# Nanobody mutations at the interface with DNA polymerase III subunit chi

The target was DNA polymerase III subunit chi from Thiopseudomonas alkaliphila.

Target sequence: MRVEFYVLPSQDNADRLRAACRLAVKAWRANWPTIIRCADEAEAETVNQLLWTFRSDCFIPHDLITENPQSPVLIASDHSLPNNQGLLISLHPTPYAEPNHFSRIIEIVNQAPNTLQQCRQNFVHYRKLQLNPQRVEL

Starting nanobody, numbered sequentially along the chain: EVQLVESGGGLVQAGESLRLSCAASGSTFPIKIGGWYRQPPGKQREGVAAIFSDGSTKYAESVKGRFAISKANAKNTVYLQMNSLRPEDTAVYYCKVDIGKTNYWGQGTQVTVSS

The predicted pose of the binder on its target:
Amino acid sequence: MRVEFYVLPSQDNADRLRAACRLAVKAWRANWPTIIRCADEAEAETVNQLLWTFRSDCFIPHDLITENPQSPVLIASDHSLPNNQGLLISLHPTPYAEPNHFSRIIEIVNQAPNTLQQCRQNFVHYRKLQLNPQRVEL
Amino acid sequence: EVQLVESGGGLVQAGESLRLSCAASGSTFPIKIGGWYRQPPGKQREGVAAIFSDGSTKYAESVKGRFAISKANAKNTVYLQMNSLRPEDTAVYYCKVDIGKTNYWGQGTQVTVSS
Repeated sequence: MRVEFYVLPSQDNADRLRAACRLAVKAWRANWPTIIRCADEAEAETVNQLLWTFRSDCFIPHDLITENPQSPVLIASDHSLPNNQGLLISLHPTPYAEPNHFSRIIEIVNQAPNTLQQCRQNFVHYRKLQLNPQRVEL
Repeated sequence: EVQLVESGGGLVQAGESLRLSCAASGSTFPIKIGGWYRQPPGKQREGVAAIFSDGSTKYAESVKGRFAISKANAKNTVYLQMNSLRPEDTAVYYCKVDIGKTNYWGQGTQVTVSS
């Protein structure tokens, strides 16, 4: 199990969403089951639309978890998530309750003050679970 | 309840054309985003073409210049015109449409291109 915090230089939440989409494309190309966990349903709808449009050269198959839970790329918010041993890309302010459902967790954060505070809390949470979280500056 | 009916697949020889249709029934809302994906034998499902509410389109590099996506809002139908078909275009083709705030997938239609 790997837990990483990808830290973006901007304060703009749109950059976090685009980074999540770029990671989802990389994971899909590597045949990793992937879930993007959003803060709420509104953010999930935004990510769903963004995955259609954010790249000029490809668009990957994706679904809201409520629509097609079998999709290789799922978009969720406060849902119960399947144990697929894949990648969790988190935009959500708090950690998922069962991190052992995934082989890899990437928290996407930036320089916005509230997001940084949530990041510190989540980092401590993973450390207490002895998951040895790592920071990756982008 | 929304149902998608795909049609137009089949067996053709390389260089020929097919036109796929995906009709949405049971919806009072128009298609906001229409798309086609394909799953070649033994491979992952991949995006082929999309058309958006403003009429703009997007294509995978492998099909640009050969495939054309369109929609007929009055019929709630998305089309994929496939010209100059190649054996590597052989796949099950799926439509995916965004209607209201919900995405729907078709059941798939087989396209087989022989050399």

All structures and binding effects described here were predicted by computation, and none is an experimental finding.

## The CDR loops facing target Trp52 and Glu67

In round 1, our calculations indicated that F52W/K58E/Y59L disfavored complex formation, and the starting nanobody remained the working design. In CDR2, binder Phe52 had packed against target Trp52 and Thr53, while Tyr59 only grazed target Ser56. Binder Lys58 had hydrogen-bonded to the backbone of target Trp52 and Arg55 and rested on Ser56 and Phe59. The variant could not be placed reliably, but glutamate would be unable to donate those bonds.

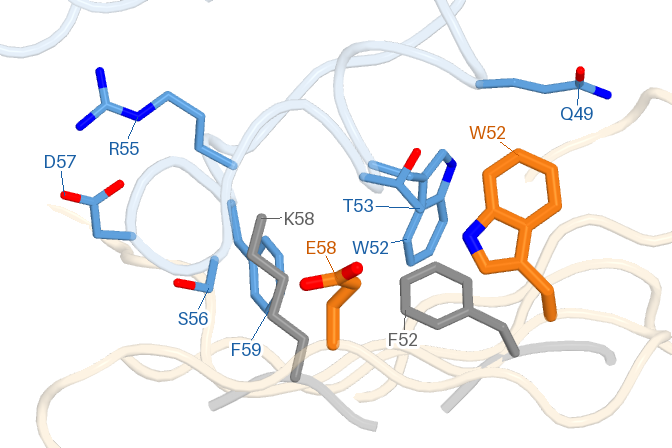
K58E and F52W near target Trp52, Thr53, Arg55 and Phe59, with old side chains in gray, new ones in orange and target residues in blue. Each close-up shows one of several predicted models, with close polar atoms joined by dashes; the discussion ignores those that don't recur across predictions.

With I33A/K101R/N103S in round 2, the predicted hold on the target loosened, and the mutations were dropped. Binder Ile33, in CDR1, had lain against target Trp52. In CDR3, Lys101 had touched target Glu45, and Asn103 had hydrogen-bonded to target Asn48 and Glu67. No dependable pose emerged; the shorter alanine and serine may have fallen short of their partners.

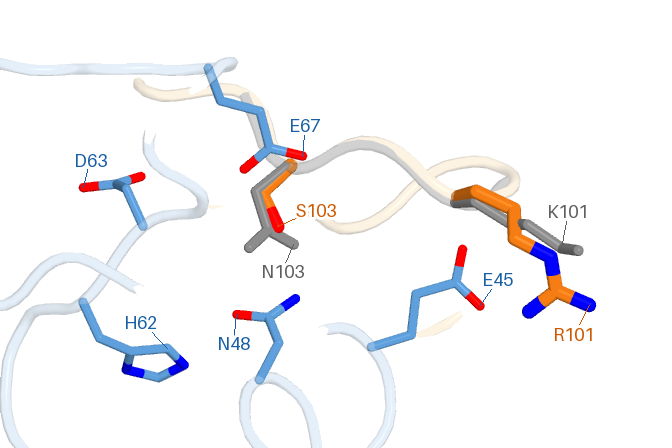
N103S and K101R, laid onto the earlier design's pose, near target Glu45, Asn48 and Glu67.

In round 3, the S56N/D98Q variant seemed from the model to bind more strongly, and it became the working design. Binder position 56, in CDR2, made no lasting contact before or after. In CDR3, Gln98 formed a hydrogen bond to target Gln49 that Asp98 had lacked, although binder Thr102 came away from target Glu67. The longer, neutral amide plausibly suited this polar helix site, but neither mutation was tested alone.

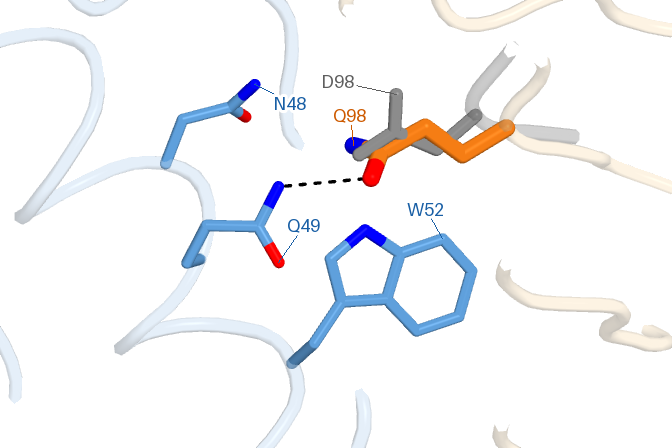
D98Q beside target Asn48, Gln49 and Trp52.

Engineered into the working design in round 4, T28D left predicted binding about the same and was not retained. Neither threonine nor aspartate at this CDR1 position engaged the target steadily. Elsewhere, binder Tyr37 gained packing against target Ile60, with no evident benefit.

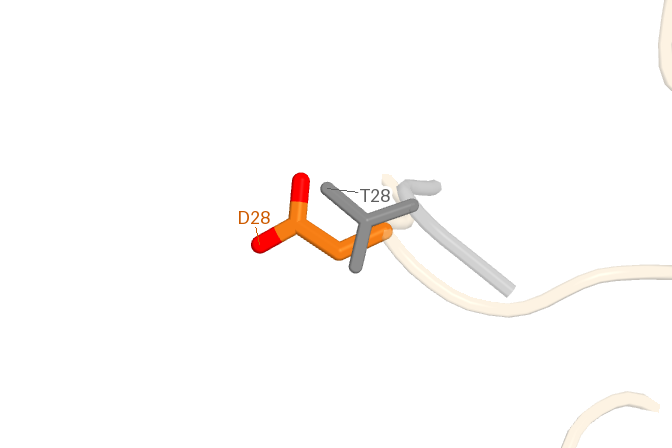
T28D, with no target residue close enough to be drawn.

When I33D/K96R/N103Y was made in round 5, predicted recognition deteriorated sharply, and the variant was discarded without a reliable pose. Binder Ile33 and the CDR3 residue Lys96 had both packed on target Trp52, with Lys96 also bonding to the backbone of target His62. Binder Asn103 had lain against target Glu67. A carboxylate beside the indole ring, or crowding by the larger arginine and tyrosine, could each have contributed.

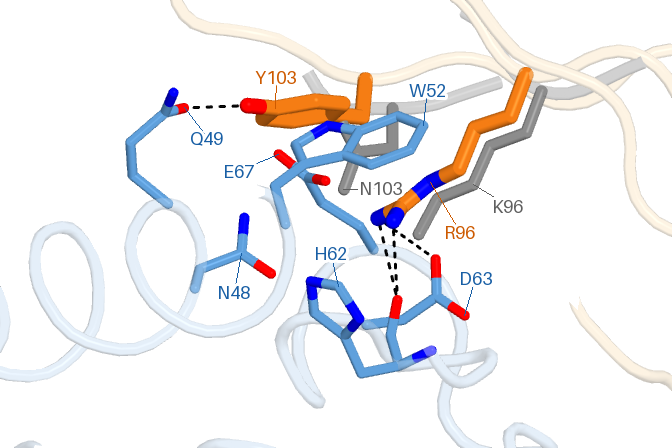
K96R and N103Y near target Trp52, His62, Asp63 and Glu67.

Our calculations for round 6 indicated that K58Y disfavored complex formation, so the lysine stayed. In the working design, binder Lys58 bonded to the backbone of target Thr53 and Arg55 and packed on Ser56 and Phe59. The tyrosine variant's placement was uncertain. A rigid ring probably could not replace a flexible chain whose amine reached backbone carbonyls.

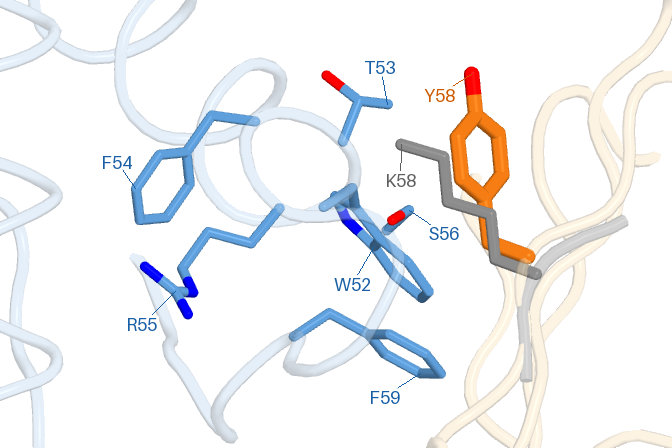
K58Y near target Thr53, Arg55, Ser56 and Phe59.

## CDR3 beside target Glu45, Asn48 and Glu67

With P30A/K101H/N103Q in round 7, the modelled hold tightened greatly, and the variant became the working design. Binder position 30, in CDR1, remained without steady contact. His101 only brushed target Glu45 and Glu67, giving up the salt bridge that Lys101 had made with Glu45. Gln103 kept the main-chain bond to target Glu67 and added a hydrogen bond to target Trp52, perhaps because glutamine reaches farther than asparagine.

Binder Lys96 also gained a salt bridge with target Asp63, and Thr102 returned to target Glu67. The improvement could not be assigned to any single mutation.

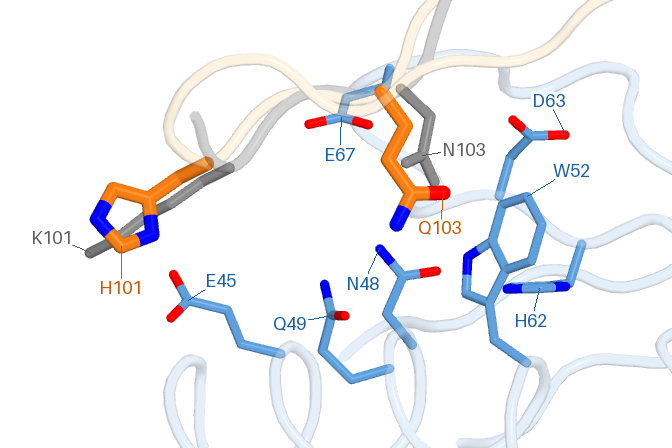
N103Q and K101H near target Glu45, Asn48, Trp52 and Glu67.

The T102R/Q103H variant of round 8 appeared in the model to bind less strongly and was set aside. Binder Thr102 had packed on target Glu67, whereas Arg102 hardly met it, despite their opposite charges. His103 bonded to target Asn48 and Glu67 but lacked the bond from Gln103 to target Trp52. The new bonds apparently did not make up for what was lost.

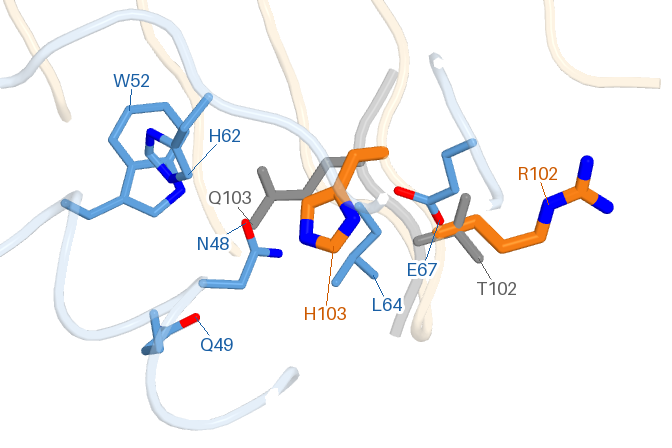
Q103H and T102R near target Asn48, Trp52 and Glu67.

## The region around target Gln49, Trp52 and Phe59

Introduced in round 9, I33Y/A50I/Y59H greatly loosened predicted binding and was rejected. Binder Ile33 had contacted target Trp52, and Ala50, in CDR2, had nestled against target Trp52 and Phe59. Binder Tyr59 had only skimmed target Ser56 and Asp57. The model settled on no convincing arrangement, possibly because the larger residues at positions 33 and 50 crowded the aromatic patch.

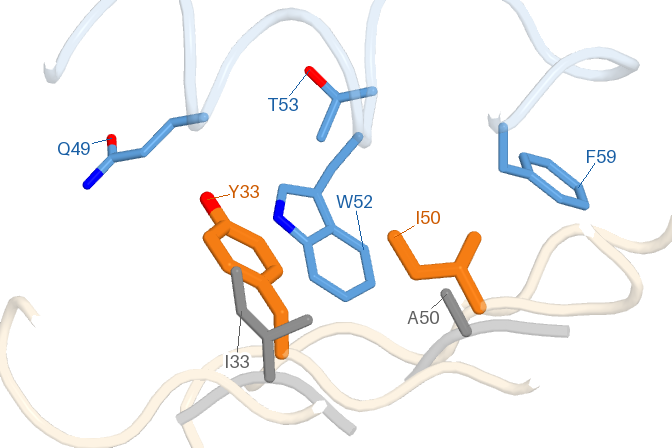
I33Y and A50I facing target Trp52 and Phe59.

Once K58Q was made in round 10, computed recognition deteriorated markedly, and Lys58 was kept. In this comparison, lysine and glutamine alike simply packed on target Phe59, so their direct contacts did not explain the loss. Elsewhere, binder Glu61 came close to the like-charged target Asp57, and binder Thr102 left target Glu67. The positive charge of lysine may have helped near this acidic loop residue.

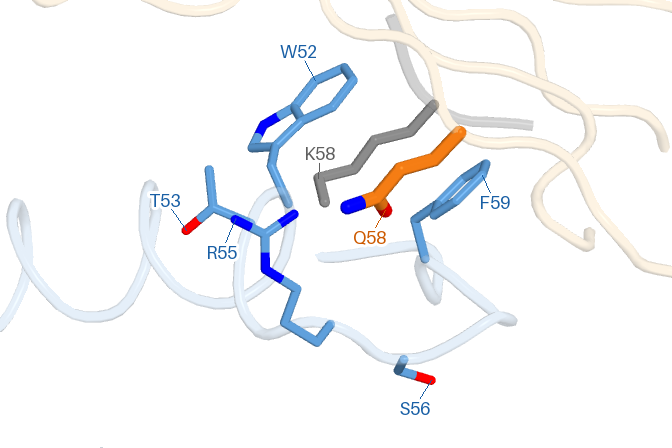
K58Q near target Trp52, Arg55, Ser56 and Phe59.

In round 11, the calculations indicated that K96N/Q98L strongly disfavored complex formation, and neither mutation was kept. Binder Lys96 had combined packing on target Trp52, a bond to the His62 backbone and a salt bridge with Asp63. Binder Gln98 had bonded to target Gln49. The variant gave no trustworthy pose. Asparagine lacks the reach and charge of lysine, and a leucine side chain cannot hydrogen-bond, so either could have been responsible.

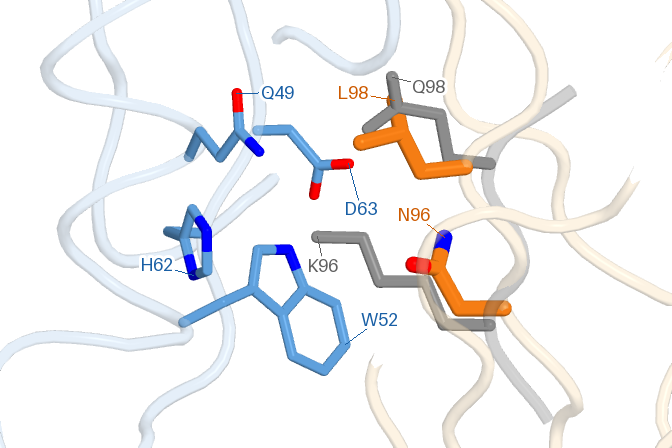
K96N and Q98L near target Gln49, Trp52, His62 and Asp63.

With F29S in round 12, the predicted hold tightened, and the mutation joined the working design. Neither phenylalanine nor serine at this CDR1 position made steady contact with the target. The contacts therefore offered no explanation, although an indirect effect on loop shape was conceivable.

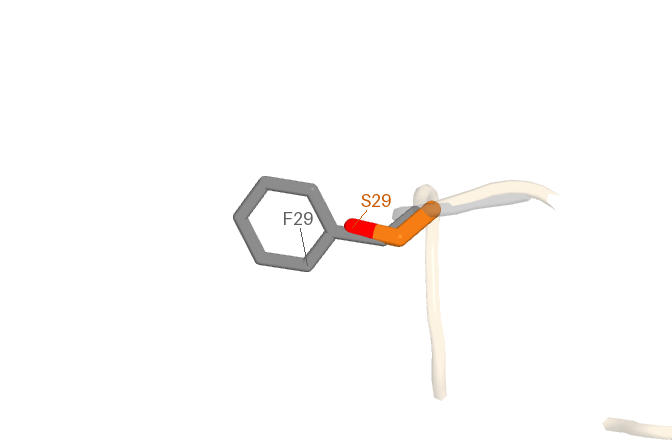
F29S, with no target residue near enough to be shown.

In round 13, the Q103L variant seemed computationally to bind far less strongly and was abandoned. Binder Gln103 had bonded to target Trp52 and, through its main chain, to target Glu67; with leucine, no binding mode could be assigned with confidence. Because the two side chains are similar in size, loss of the polar amide was the likely cause.

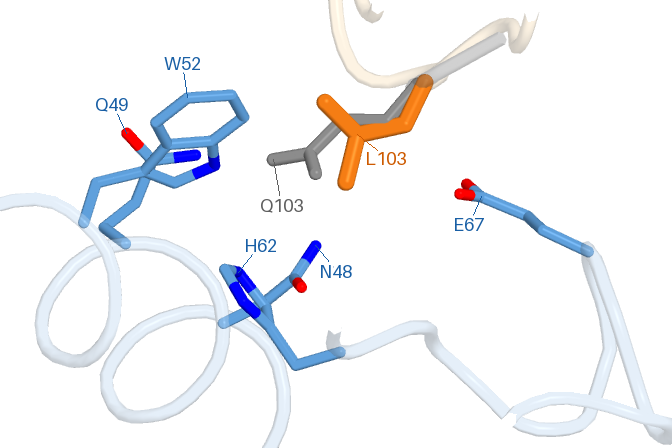
Q103L, laid onto the earlier design's pose, near target Asn48, Trp52 and Glu67.

Engineered alone into the working design in round 14, Q98L severely weakened predicted binding and was not adopted. Leucine could not reproduce the bond from binder Gln98 to target Gln49, and the complex was left poorly defined. This suggested that the site preferred a polar residue. It also meant that Q98L might have accounted for round 11, leaving the effect of K96N unknown.

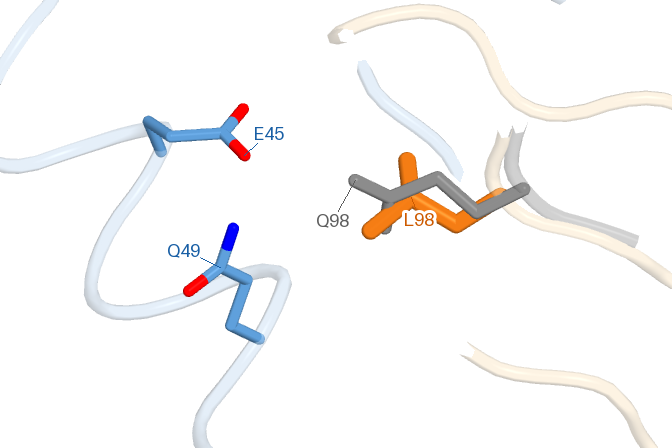
Q98L beside target Glu45 and Gln49.

When K58I/Q103N was made in round 15, modelled recognition worsened greatly, and the working design stood. Binder Ile58 still packed on target Phe59, but lacked the contact of Lys58 with target Ser56 and its bonds to the Trp52 and Arg55 backbone. Binder Asn103 kept the main-chain bond to target Glu67 but bonded to Asn48 instead of Trp52.

The salt bridge from binder Lys96 to target Asp63 also vanished, as did the packing of binder Thr102 on target Glu67 and of binder Trp105 on target Pro61. The disturbance thus spread beyond the mutated sites, and either mutation could have caused it.

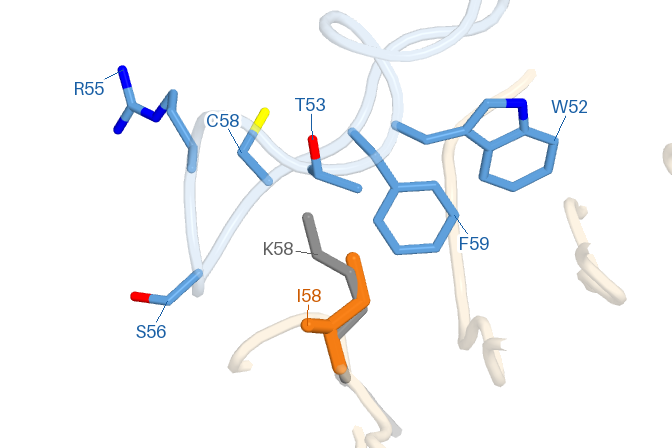
K58I near target Trp52, Arg55, Ser56 and Phe59.

## Binder position 50 and its neighbors

Our calculations in round 16 indicated that I33H/A50L/K96E strongly disfavored complex formation, and it was not carried forward. All three original binder residues had packed on target Trp52. The variant had no credible pose, but Glu96 would have put a negative charge where lysine had paired with target Asp63. His33 and Leu50 may also have fitted poorly against the tryptophan.

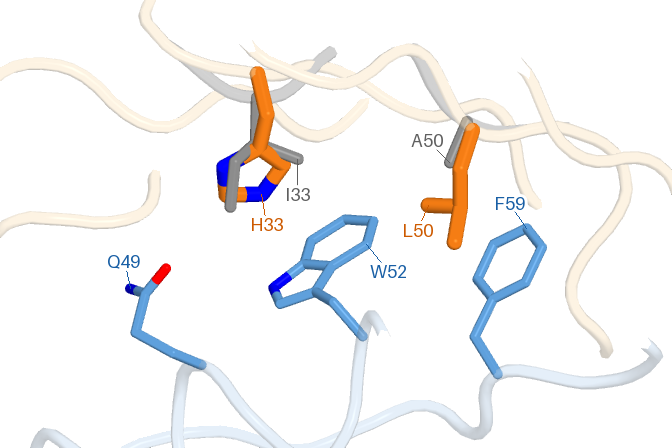
A50L and I33H, laid onto the earlier design's pose, near target Trp52 and Phe59.

With A50L/F52L in round 17, the computed hold loosened considerably, and the pair was declined. Binder Leu50 touched target Trp52 and Phe59 as alanine had, but Leu52 kept only target Thr53, losing the contact of Phe52 with target Trp52. Binder Gln103 gained packing on that tryptophan. In the framework, however, Tyr37 lost its packing and backbone bond with target Ile60, and Gln44 its packing on target Asn31. Added bulk or the missing ring may have shifted the binder.

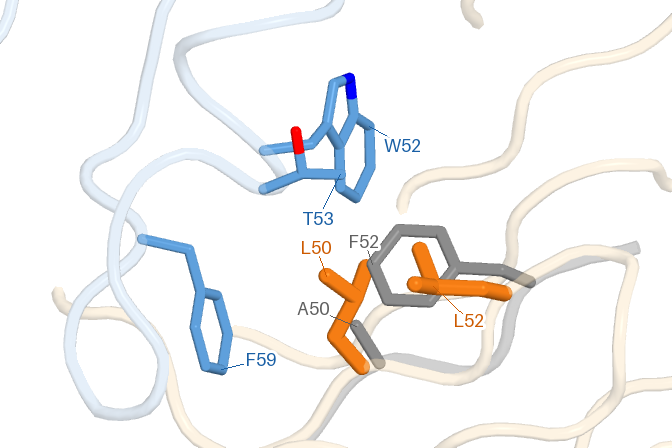
A50L and F52L facing target Trp52, Thr53 and Phe59.

In round 18, the G35E/A50V variant appeared from the predictions to bind far less strongly, and the working design was unchanged. Binder Gly35, in CDR1, had made only marginal contact with target Trp52, beside Ala50. The variant could not be positioned with any certainty. Both mutations added volume near the target's aromatic rings, and glutamate may also have buried an unpaired charge.

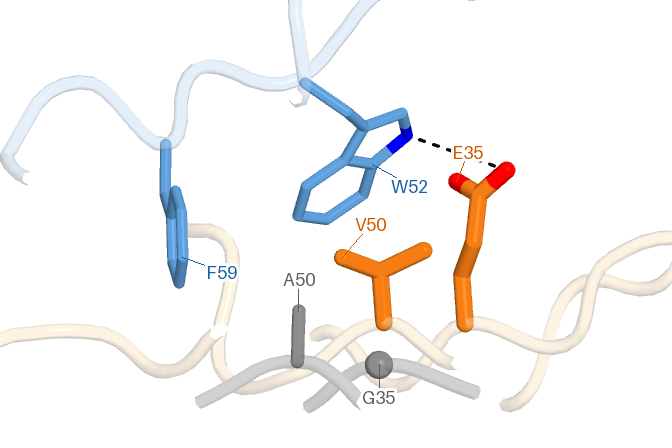
A50V and G35E near target Trp52 and Phe59.

## The interface as a whole

The best design came from round 12 and carried F29S/P30A/S56N/D98Q/K101H/N103Q. It was predicted to bind far better than the starting nanobody, with a confidently modelled interface.

Final sequence: EVQLVESGGGLVQAGESLRLSCAASGSTSAIKIGGWYRQPPGKQREGVAAIFSDGNTKYAESVKGRFAISKANAKNTVYLQMNSLRPEDTAVYYCKVQIGHTQYWGQGTQVTVSS

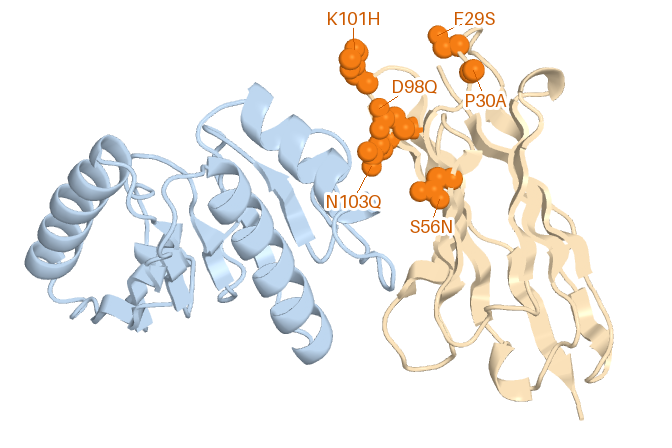
The whole final complex, with the target in pale blue, the binder in pale orange and side chains that differ from the start as orange spheres.

The predictions favored a close fit around target Trp52 and Phe59, supplied by aliphatic Ile33, small Ala50 and aromatic Phe52 of the binder, with Gly35 alongside. The binder framework, which was never varied, extended this surface: Tyr37, Arg45 and Trp105 met the target loop from Phe59 to Asp63, while Gln44 and Glu46 met target Trp28.

Around this core, the predictions favored long polar side chains on the binder. These were Lys58 for the backbone near target Arg55, Lys96 for target His62 and Asp63, Gln98 for target Gln49 and Gln103 for target Trp52. Single mutations supported the choices at positions 58, 98 and 103, whereas Lys96 was only changed in combination. Serine was preferred to phenylalanine at binder position 29 for reasons that remained unclear.

The predictions argued against leucine at binder positions 98 and 103 and against replacing Lys58. Less conclusively, since these mutations always came with others, they also argued against enlarging Ala50 or Gly35, replacing Ile33 or Phe52, and removing the positive charge at position 96.